Researcher: Which surface does the binder cover? The target is a DUF7662 domain-containing protein from Caulobacterales, possibly just one domain of it, and the binder is a 93-residue minibinder.

Target: MSKYDPLSGHLRRQRQDELELTFVEIERILGAMLPKSAALPQWWSNVTDPKTTHVQRKAWRDAGYDAFLLTGKDRVRFRRTVSSRPLSLKL

Starting binder: DLFEEEFELAFSNFFKLLQAFEANGGTSKREFKNLEKAFKELEKAFKRFIRAQAKNGKGAKDRYTLRFKDFFDYGKRRFERARRAFERNRRRQ

The predicted pose of the binder on its target:
């Protein structure tokens, strides 16, 4: 179990294809602080490096979202990937 | 930072005890005493962190420091809710 599992659960319950969460909102969802490095865009990268594992990426990737840091605003935009949209909406 | 880590560990311990207390019905005197002790340790860790930030010129307007304050305030509100519920349940018992 990852400390980021509550974020994944929150995102799976969303019906929106795009939403924003502040760091404070994310921390309340997690019950834990984000690390200082979360202020850097690379922490929210959607690309998986085979030589490193970043467990936080699984939280939004497994829920079907890409994450995009709004640099300097302590805010993250989550956008649902096309492949993760409900089948009834793909058409 | 040692003070960041101390705060985060204290919050993690507090939050685990809070969740267990609430899941068990919020009526156990032993669990509440442990939760109260954990909250006091969290408060101490928060004060140490804030003092350290002030020494580094990172006062009340520093965004990173404000995130810790917001998170501590969240923990405090959750503790106060648990205390009030515990006190109500005691009067019914």
């Amino acid at each position: 179990m990852s400390k980021y599992d509550p974020l994944s659960g929150h995102l799976r319950r969303q019906r929106q294809d795009e939403l924003e969460l502040t760091f404070v909102e994310i921390e309340r969802i997690l019950g834990a602080m984000l690390p200082k490095s979360a202020a850097l865009p690379q922490w929210w990268s959607n690309v998986t490096d085979p030589k490193t594992t970043h467990v936080q990426r699984k939280a939004w990737r497994d829920a079907g979202y890409d994450a995009f840091l709004l640099t300097g605003k302590d805010r993250v935009r989550f956008r649902r990937t096309v492949s993760s949209r409900p089948l009834s909406l793909k058409l | 930072d040692l003070f960041e880590e101390e705060f985060e560990l204290a919050f993690s311990n507090f939050f685990k005890l809070l969740q267990a207390f609430e899941a068990n019905g919020g009526t156990s005197k032993r669990e509440f005493k442990n939760l109260e002790k954990a909250f006091k340790e969290l408060e101490k860790a928060f004060k140490r962190f804030i003092r350290a930030q002030a020494k580094n010129g990172k006062g009340a307007k520093d965004r990173y420091t404000l995130r810790f304050k917001d998170f501590f305030d969240y923990g405090k509100r959750r503790f106060e809710r648990a205390r009030r519920a515990f006190e109500r349940n005691r009067r019914r018992q």

Modeller: It covers a short target helix bearing F23, V24, E27 and R28, the following loop from G31 to L34, and nearby K36 and D74. The patch mixes exposed hydrophobic groups with both kinds of charge, and the binder meets it with helices 1 and 3. Every structure and outcome here comes from computation, with nothing measured. Each design is compared with the template, the best sequence up to that point.

Researcher: What does R67V do in the binder's helix 3?

Modeller: Predicted affinity is much lower. R67 lies against target F23, forms a salt bridge with E27 and hydrogen-bonds to the backbone of L34. With valine, the model cannot place the binder reliably, probably because a short, uncharged side chain replaces none of those polar links.

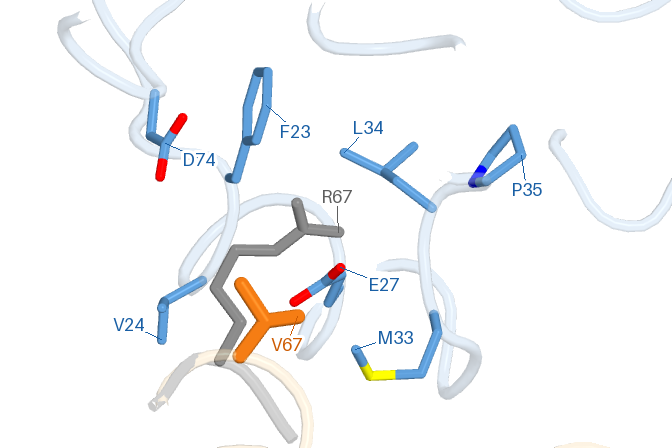
R67V laid onto the template's pose near target F23, E27 and L34, with the old side chain gray, the new one orange and target residues blue. Each close-up shows one of several predicted models, with close polar atoms joined by dashes; only those that persist from model to model count as bonds in the text.

Researcher: And F71L, one turn further along?

Modeller: Predicted affinity is higher, and this becomes the template. F71 spans target E27, G31, A32 and M33. Leucine keeps E27 and M33, while binder F11 takes over G31 and A32, and F7 reaches M33. Binder Y64 leaves target K36, and R67 loses its backbone hydrogen bond. The smaller side chain seems to let helix 1 settle against the loop.

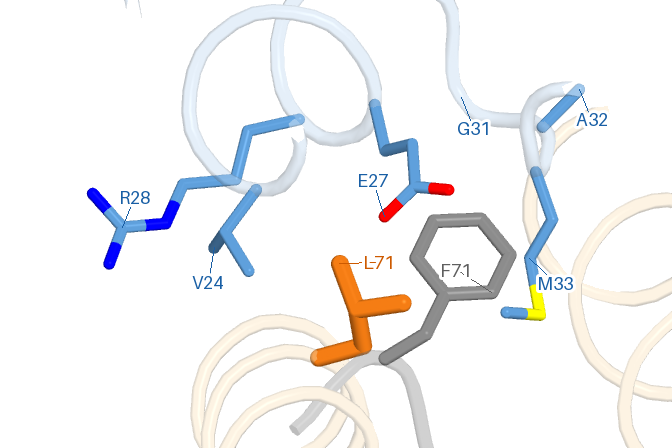
F71L beside target E27, G31, A32 and M33.

Researcher: What about S12A in helix 1?

Modeller: Predicted affinity is about the same, so serine stays. It only grazes target G31 and A32, and alanine grazes G31. The hydroxyl appears to contribute little.

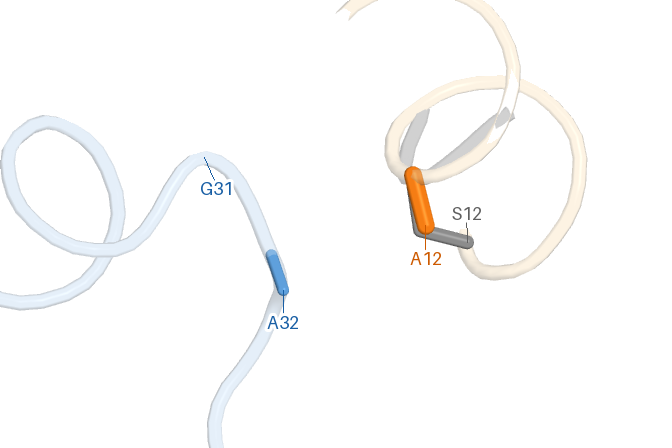
S12A near target G31 and A32.

Researcher: How do E8H and D70N fare together?

Modeller: That design is less likely to bind, by the model. Binder position 8 rests on target M33 either way. N70 keeps the contact with target V24, but the neutral amide loses D70's salt bridge to R28. That is a plausible cause, though the histidine may contribute too.

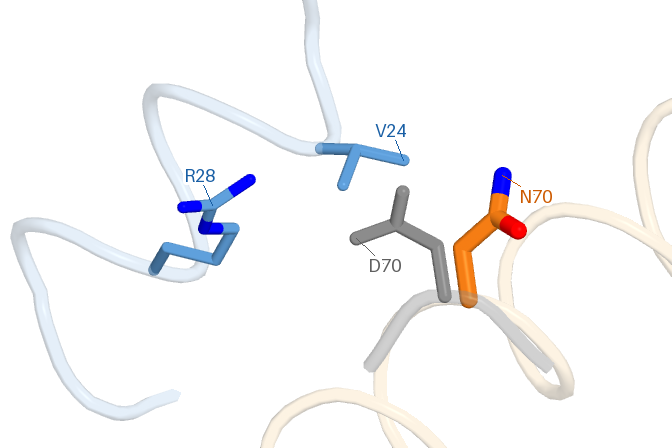
D70N beside target V24 and R28.

Researcher: Does L71I make a difference?

Modeller: It lowers predicted affinity. Isoleucine still meets target E27 and M33 and adds R28, while binder Y64 returns to K36, so the contacts alone don't explain the drop. Branching next to the backbone may suit this space, or the helix, less well.

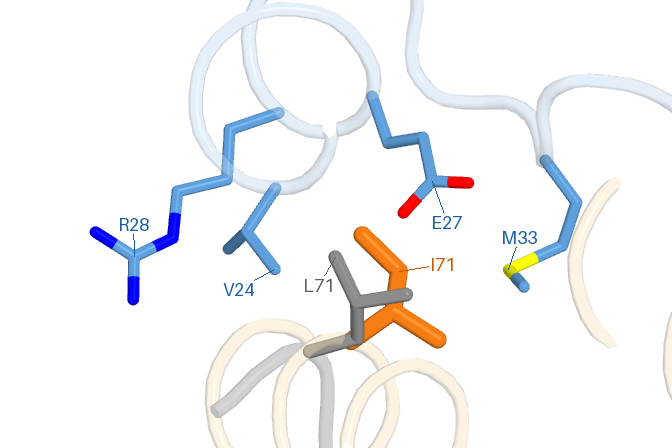
L71I among target V24, E27, R28 and M33.

Researcher: What happens with F68I?

Modeller: The model finds it about as likely to bind, and F68 is kept. Both side chains lie on target M33, and binder L71 picks up V24. Hydrophobic cover for the methionine apparently needs no ring here.

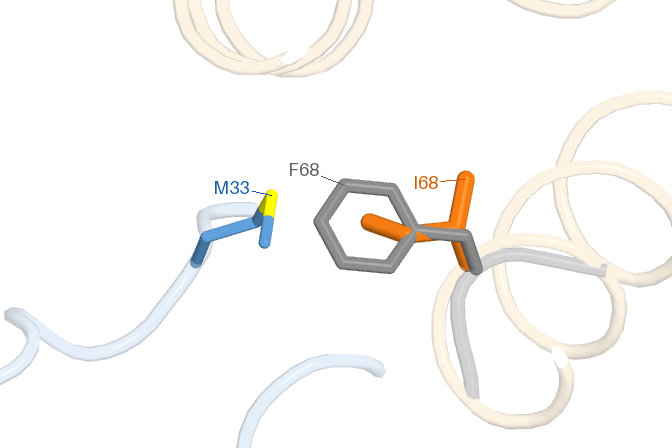
F68I against target M33.

Researcher: And E8M with L71Y?

Modeller: Predicted affinity falls sharply. In the template, E8 and L71 both touch target M33, and L71 also meets E27. The new design has no dependable arrangement on the target. Tyrosine may crowd a spot where leucine already outperforms phenylalanine, but its effect can't be separated from that of E8M.

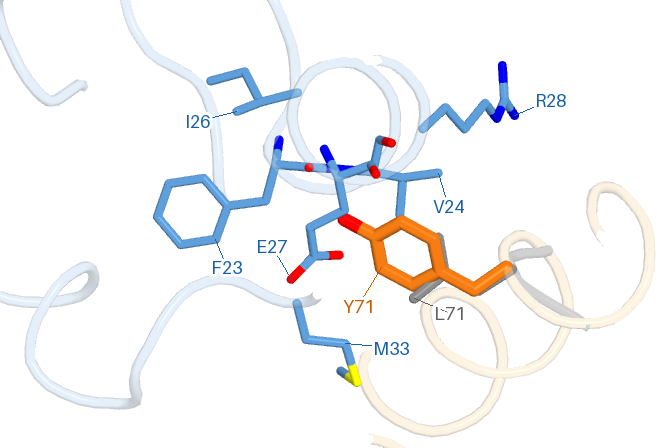
L71Y laid onto the template's pose near target E27, R28 and M33.

Researcher: What does F11Y give, in helix 1?

Modeller: It gives higher predicted affinity and is carried into the template. The ring still covers target G31 and A32, whose small size leaves the loop open to a flat side chain. The added hydroxyl hydrogen-bonds to the backbone of target E27, which probably accounts for the gain.

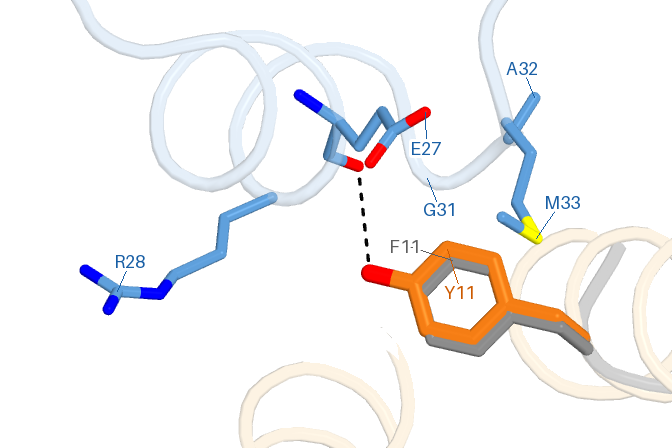
F11Y beside target E27, G31 and A32.

Researcher: How about E4Q with R67F?

Modeller: By the model, it is far less likely to bind, and its position on the target is uncertain. Template E4 pairs with target K36, while R67 pairs with E27 and lies along F23 and V24. Neither replacement can form a salt bridge. The loss resembles that with R67V, although E4Q may add to it.

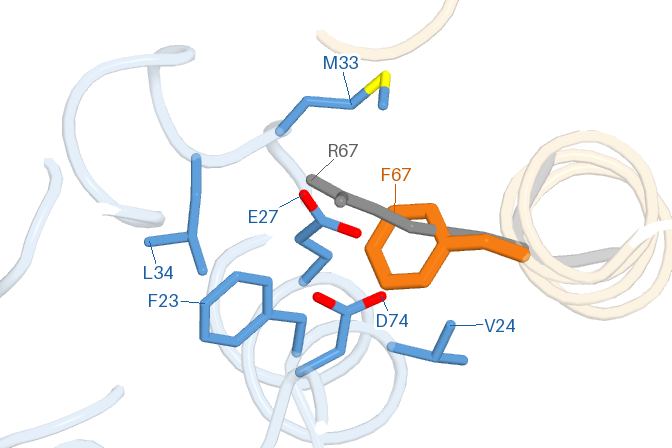
R67F laid onto the template's pose near target F23, V24 and E27.

Researcher: And Y74M, further down the binder's helix 3?

Modeller: Predicted affinity is much lower, with no trustworthy placement of the binder. Y74 lies against target R28. An aromatic face suits arginine's flat, positively charged end, and flexible methionine is presumably a poor substitute.

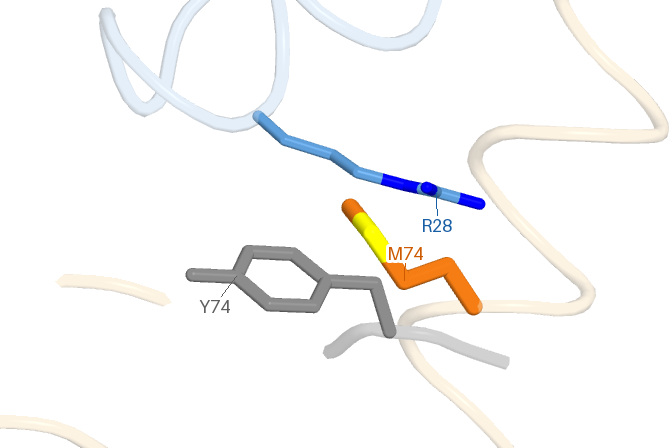
Y74M beside target R28.

Researcher: What comes of E4R and L71Q?

Modeller: The pair is far less likely to bind, by the model. R4 merely brushes target K36, putting a like charge where E4 makes a salt bridge. Q71 touches target V24 and M33 and hydrogen-bonds to E27, R28 and the V24 backbone. Meanwhile binder Y11 gains M33 but loses its hydrogen bond, and D70 leaves V24. Either mutation could be responsible, and the new hydrogen bonds evidently don't compensate.

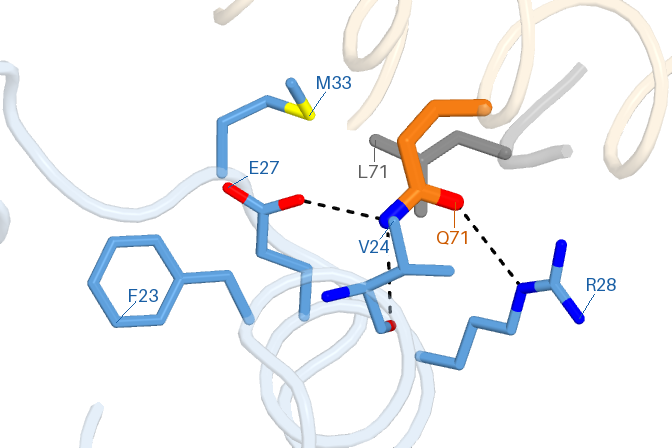
L71Q among target V24, E27, R28 and M33.

Researcher: What is the result of F15L in helix 1?

Modeller: Predicted affinity drops a long way, and the model no longer settles on a convincing complex. F15 rests on target G31. Glycine leaves its backbone exposed, and a broad ring probably covers it in a way that leucine cannot.

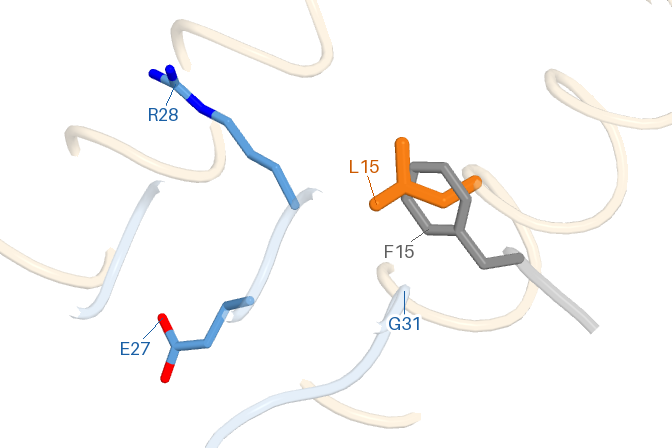
F15L near target E27, R28 and G31.

Researcher: And D1N together with Y74F?

Modeller: That design is more likely to bind, by the model, and both mutations join the template. D1 only skims target K36, and N1 has no lasting contact. F74 lies on target R28 as tyrosine does, suggesting that the ring matters and the hydroxyl is dispensable. The contacts don't explain the gain or show which mutation supplies it.

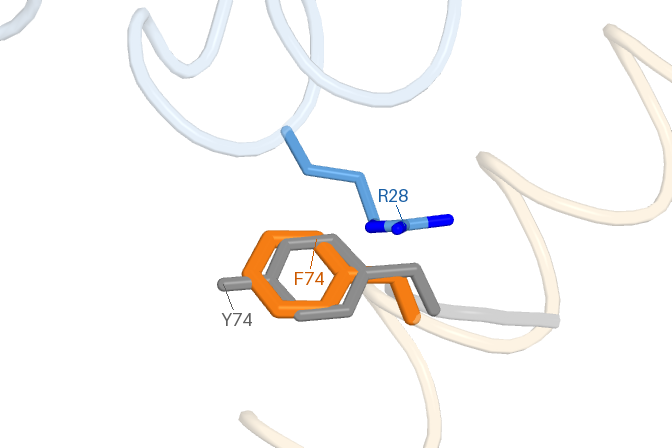
Y74F against target R28.

Researcher: Does R48D in helix 2 change anything?

Modeller: Predicted affinity is essentially unchanged, so R48 remains. Neither side chain keeps in contact with the target, which probably explains why a charge reversal is tolerated.

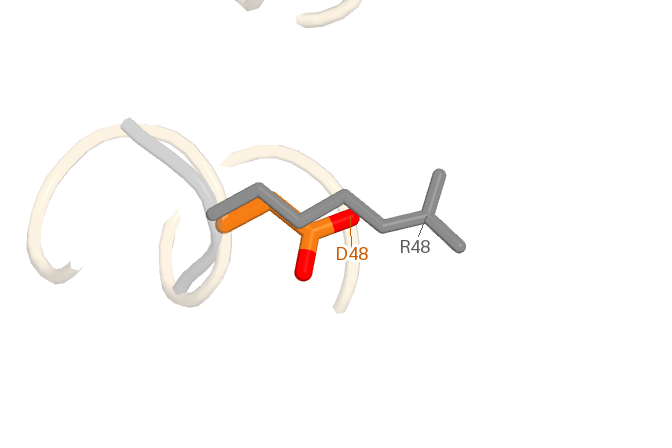
R48D, with no target residue near enough to draw.

Researcher: What about R67A with F74R?

Modeller: Predicted affinity is far lower, and the binder's placement becomes unreliable. Alanine cannot reproduce R67's salt bridge to target E27 or its packing on F23 and V24. R74 trades the ring on target R28 for a potentially repulsive charge. Both positions are sensitive to single mutations, so both may contribute.

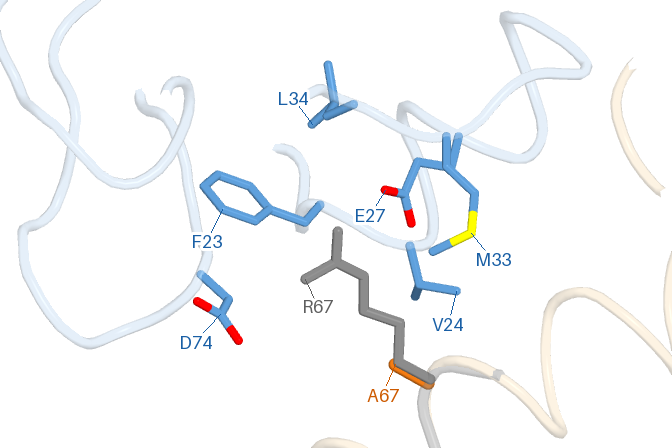
R67A laid onto the template's pose near target F23, V24 and E27.

Researcher: And R51A in helix 2?

Modeller: It is about as likely to bind as the template, by the model, and isn't adopted. Neither the arginine nor the alanine engages the target consistently.

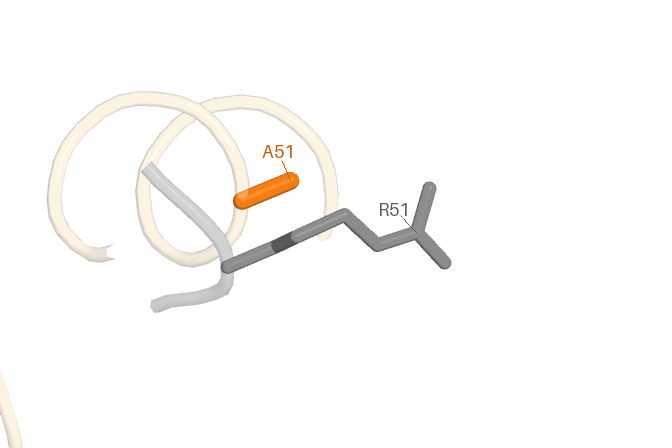
R51A, with no target residue within drawing range.

Researcher: How does F3Y combine with S12A?

Modeller: Predicted affinity hardly moves, and the template stands. Binder position 3 has no stable target contact with either ring. S12 lightly touches target G31, A32 and M33, and alanine keeps only the faint contact with G31 and A32.

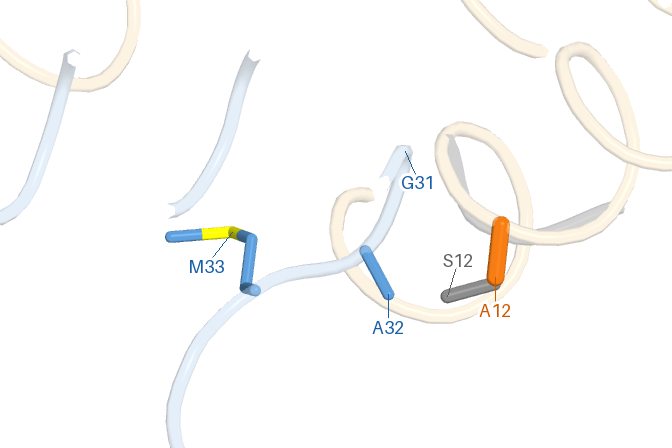
S12A, from the design with F3Y, near target G31, A32 and M33.

Researcher: And S12A with F68I?

Modeller: There is no clear change in predicted affinity, so neither is kept. A12 again skims target G31 and A32, I68 holds the contact with M33, and binder Y64 joins it there. This agrees with each mutation's neutral result alone.

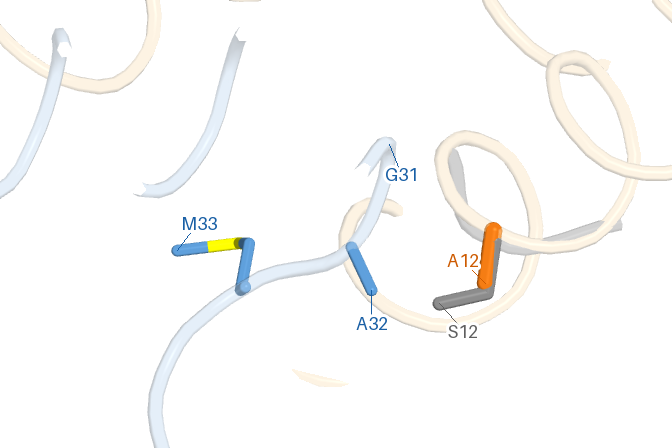
S12A, from the design with F68I, near target G31, A32 and M33.

Researcher: What do N1S and Q19N do?

Modeller: They leave predicted affinity about level, and the template is unchanged. The binder's first residue and position 19 in helix 1 make no persistent target contact before or after, so these polar swaps have little to act on.

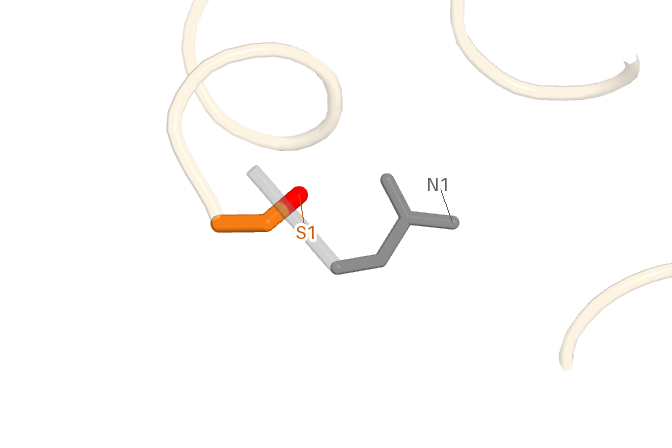
N1S, with no target residue close enough to show.

Researcher: Which design is best overall?

Modeller: The one carrying D1N, F11Y, F71L and Y74F. Its predicted affinity is much higher than the starting binder's, and the model is confident about its interface.

Final binder: NLFEEEFELAYSNFFKLLQAFEANGGTSKREFKNLEKAFKELEKAFKRFIRAQAKNGKGAKDRYTLRFKDLFDFGKRRFERARRAFERNRRRQ

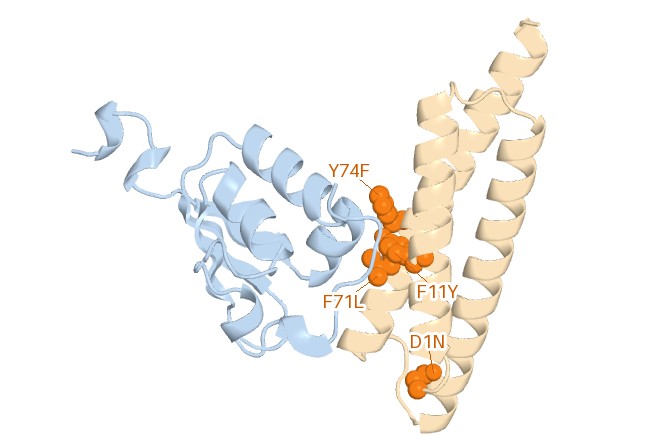
The final complex, with the target pale blue, the binder pale orange and side chains that differ from the start as orange spheres.

Researcher: So what does this target want from a binder?

Modeller: The predictions favor hydrophobic cover for the loop, bordered by complementary charges. On binder helix 1, F15 covers target G31, and Y11 covers G31 and A32 while bonding to the E27 backbone. Binder F7, E8, F68 and L71 surround target M33. Position 68 also accepts isoleucine, whereas 71 does better with leucine than with phenylalanine or isoleucine.

On helix 3, the predictions favor arginine at 67 for target E27 and an aromatic ring at 74 for target R28. Binder D70 also pairs with R28, and E4 with K36, though the evidence for keeping those acids comes from double mutations. Binder R63 reaches target D74 and the G72 backbone, but its importance is untested.

The predictions argue against removing R67 or the rings at binder positions 15 and 74 and, less firmly, against tyrosine or glutamine at 71 and a positive charge facing target K36. The mutations tried at binder positions 3, 12, 19, 48 and 51 make little predicted difference.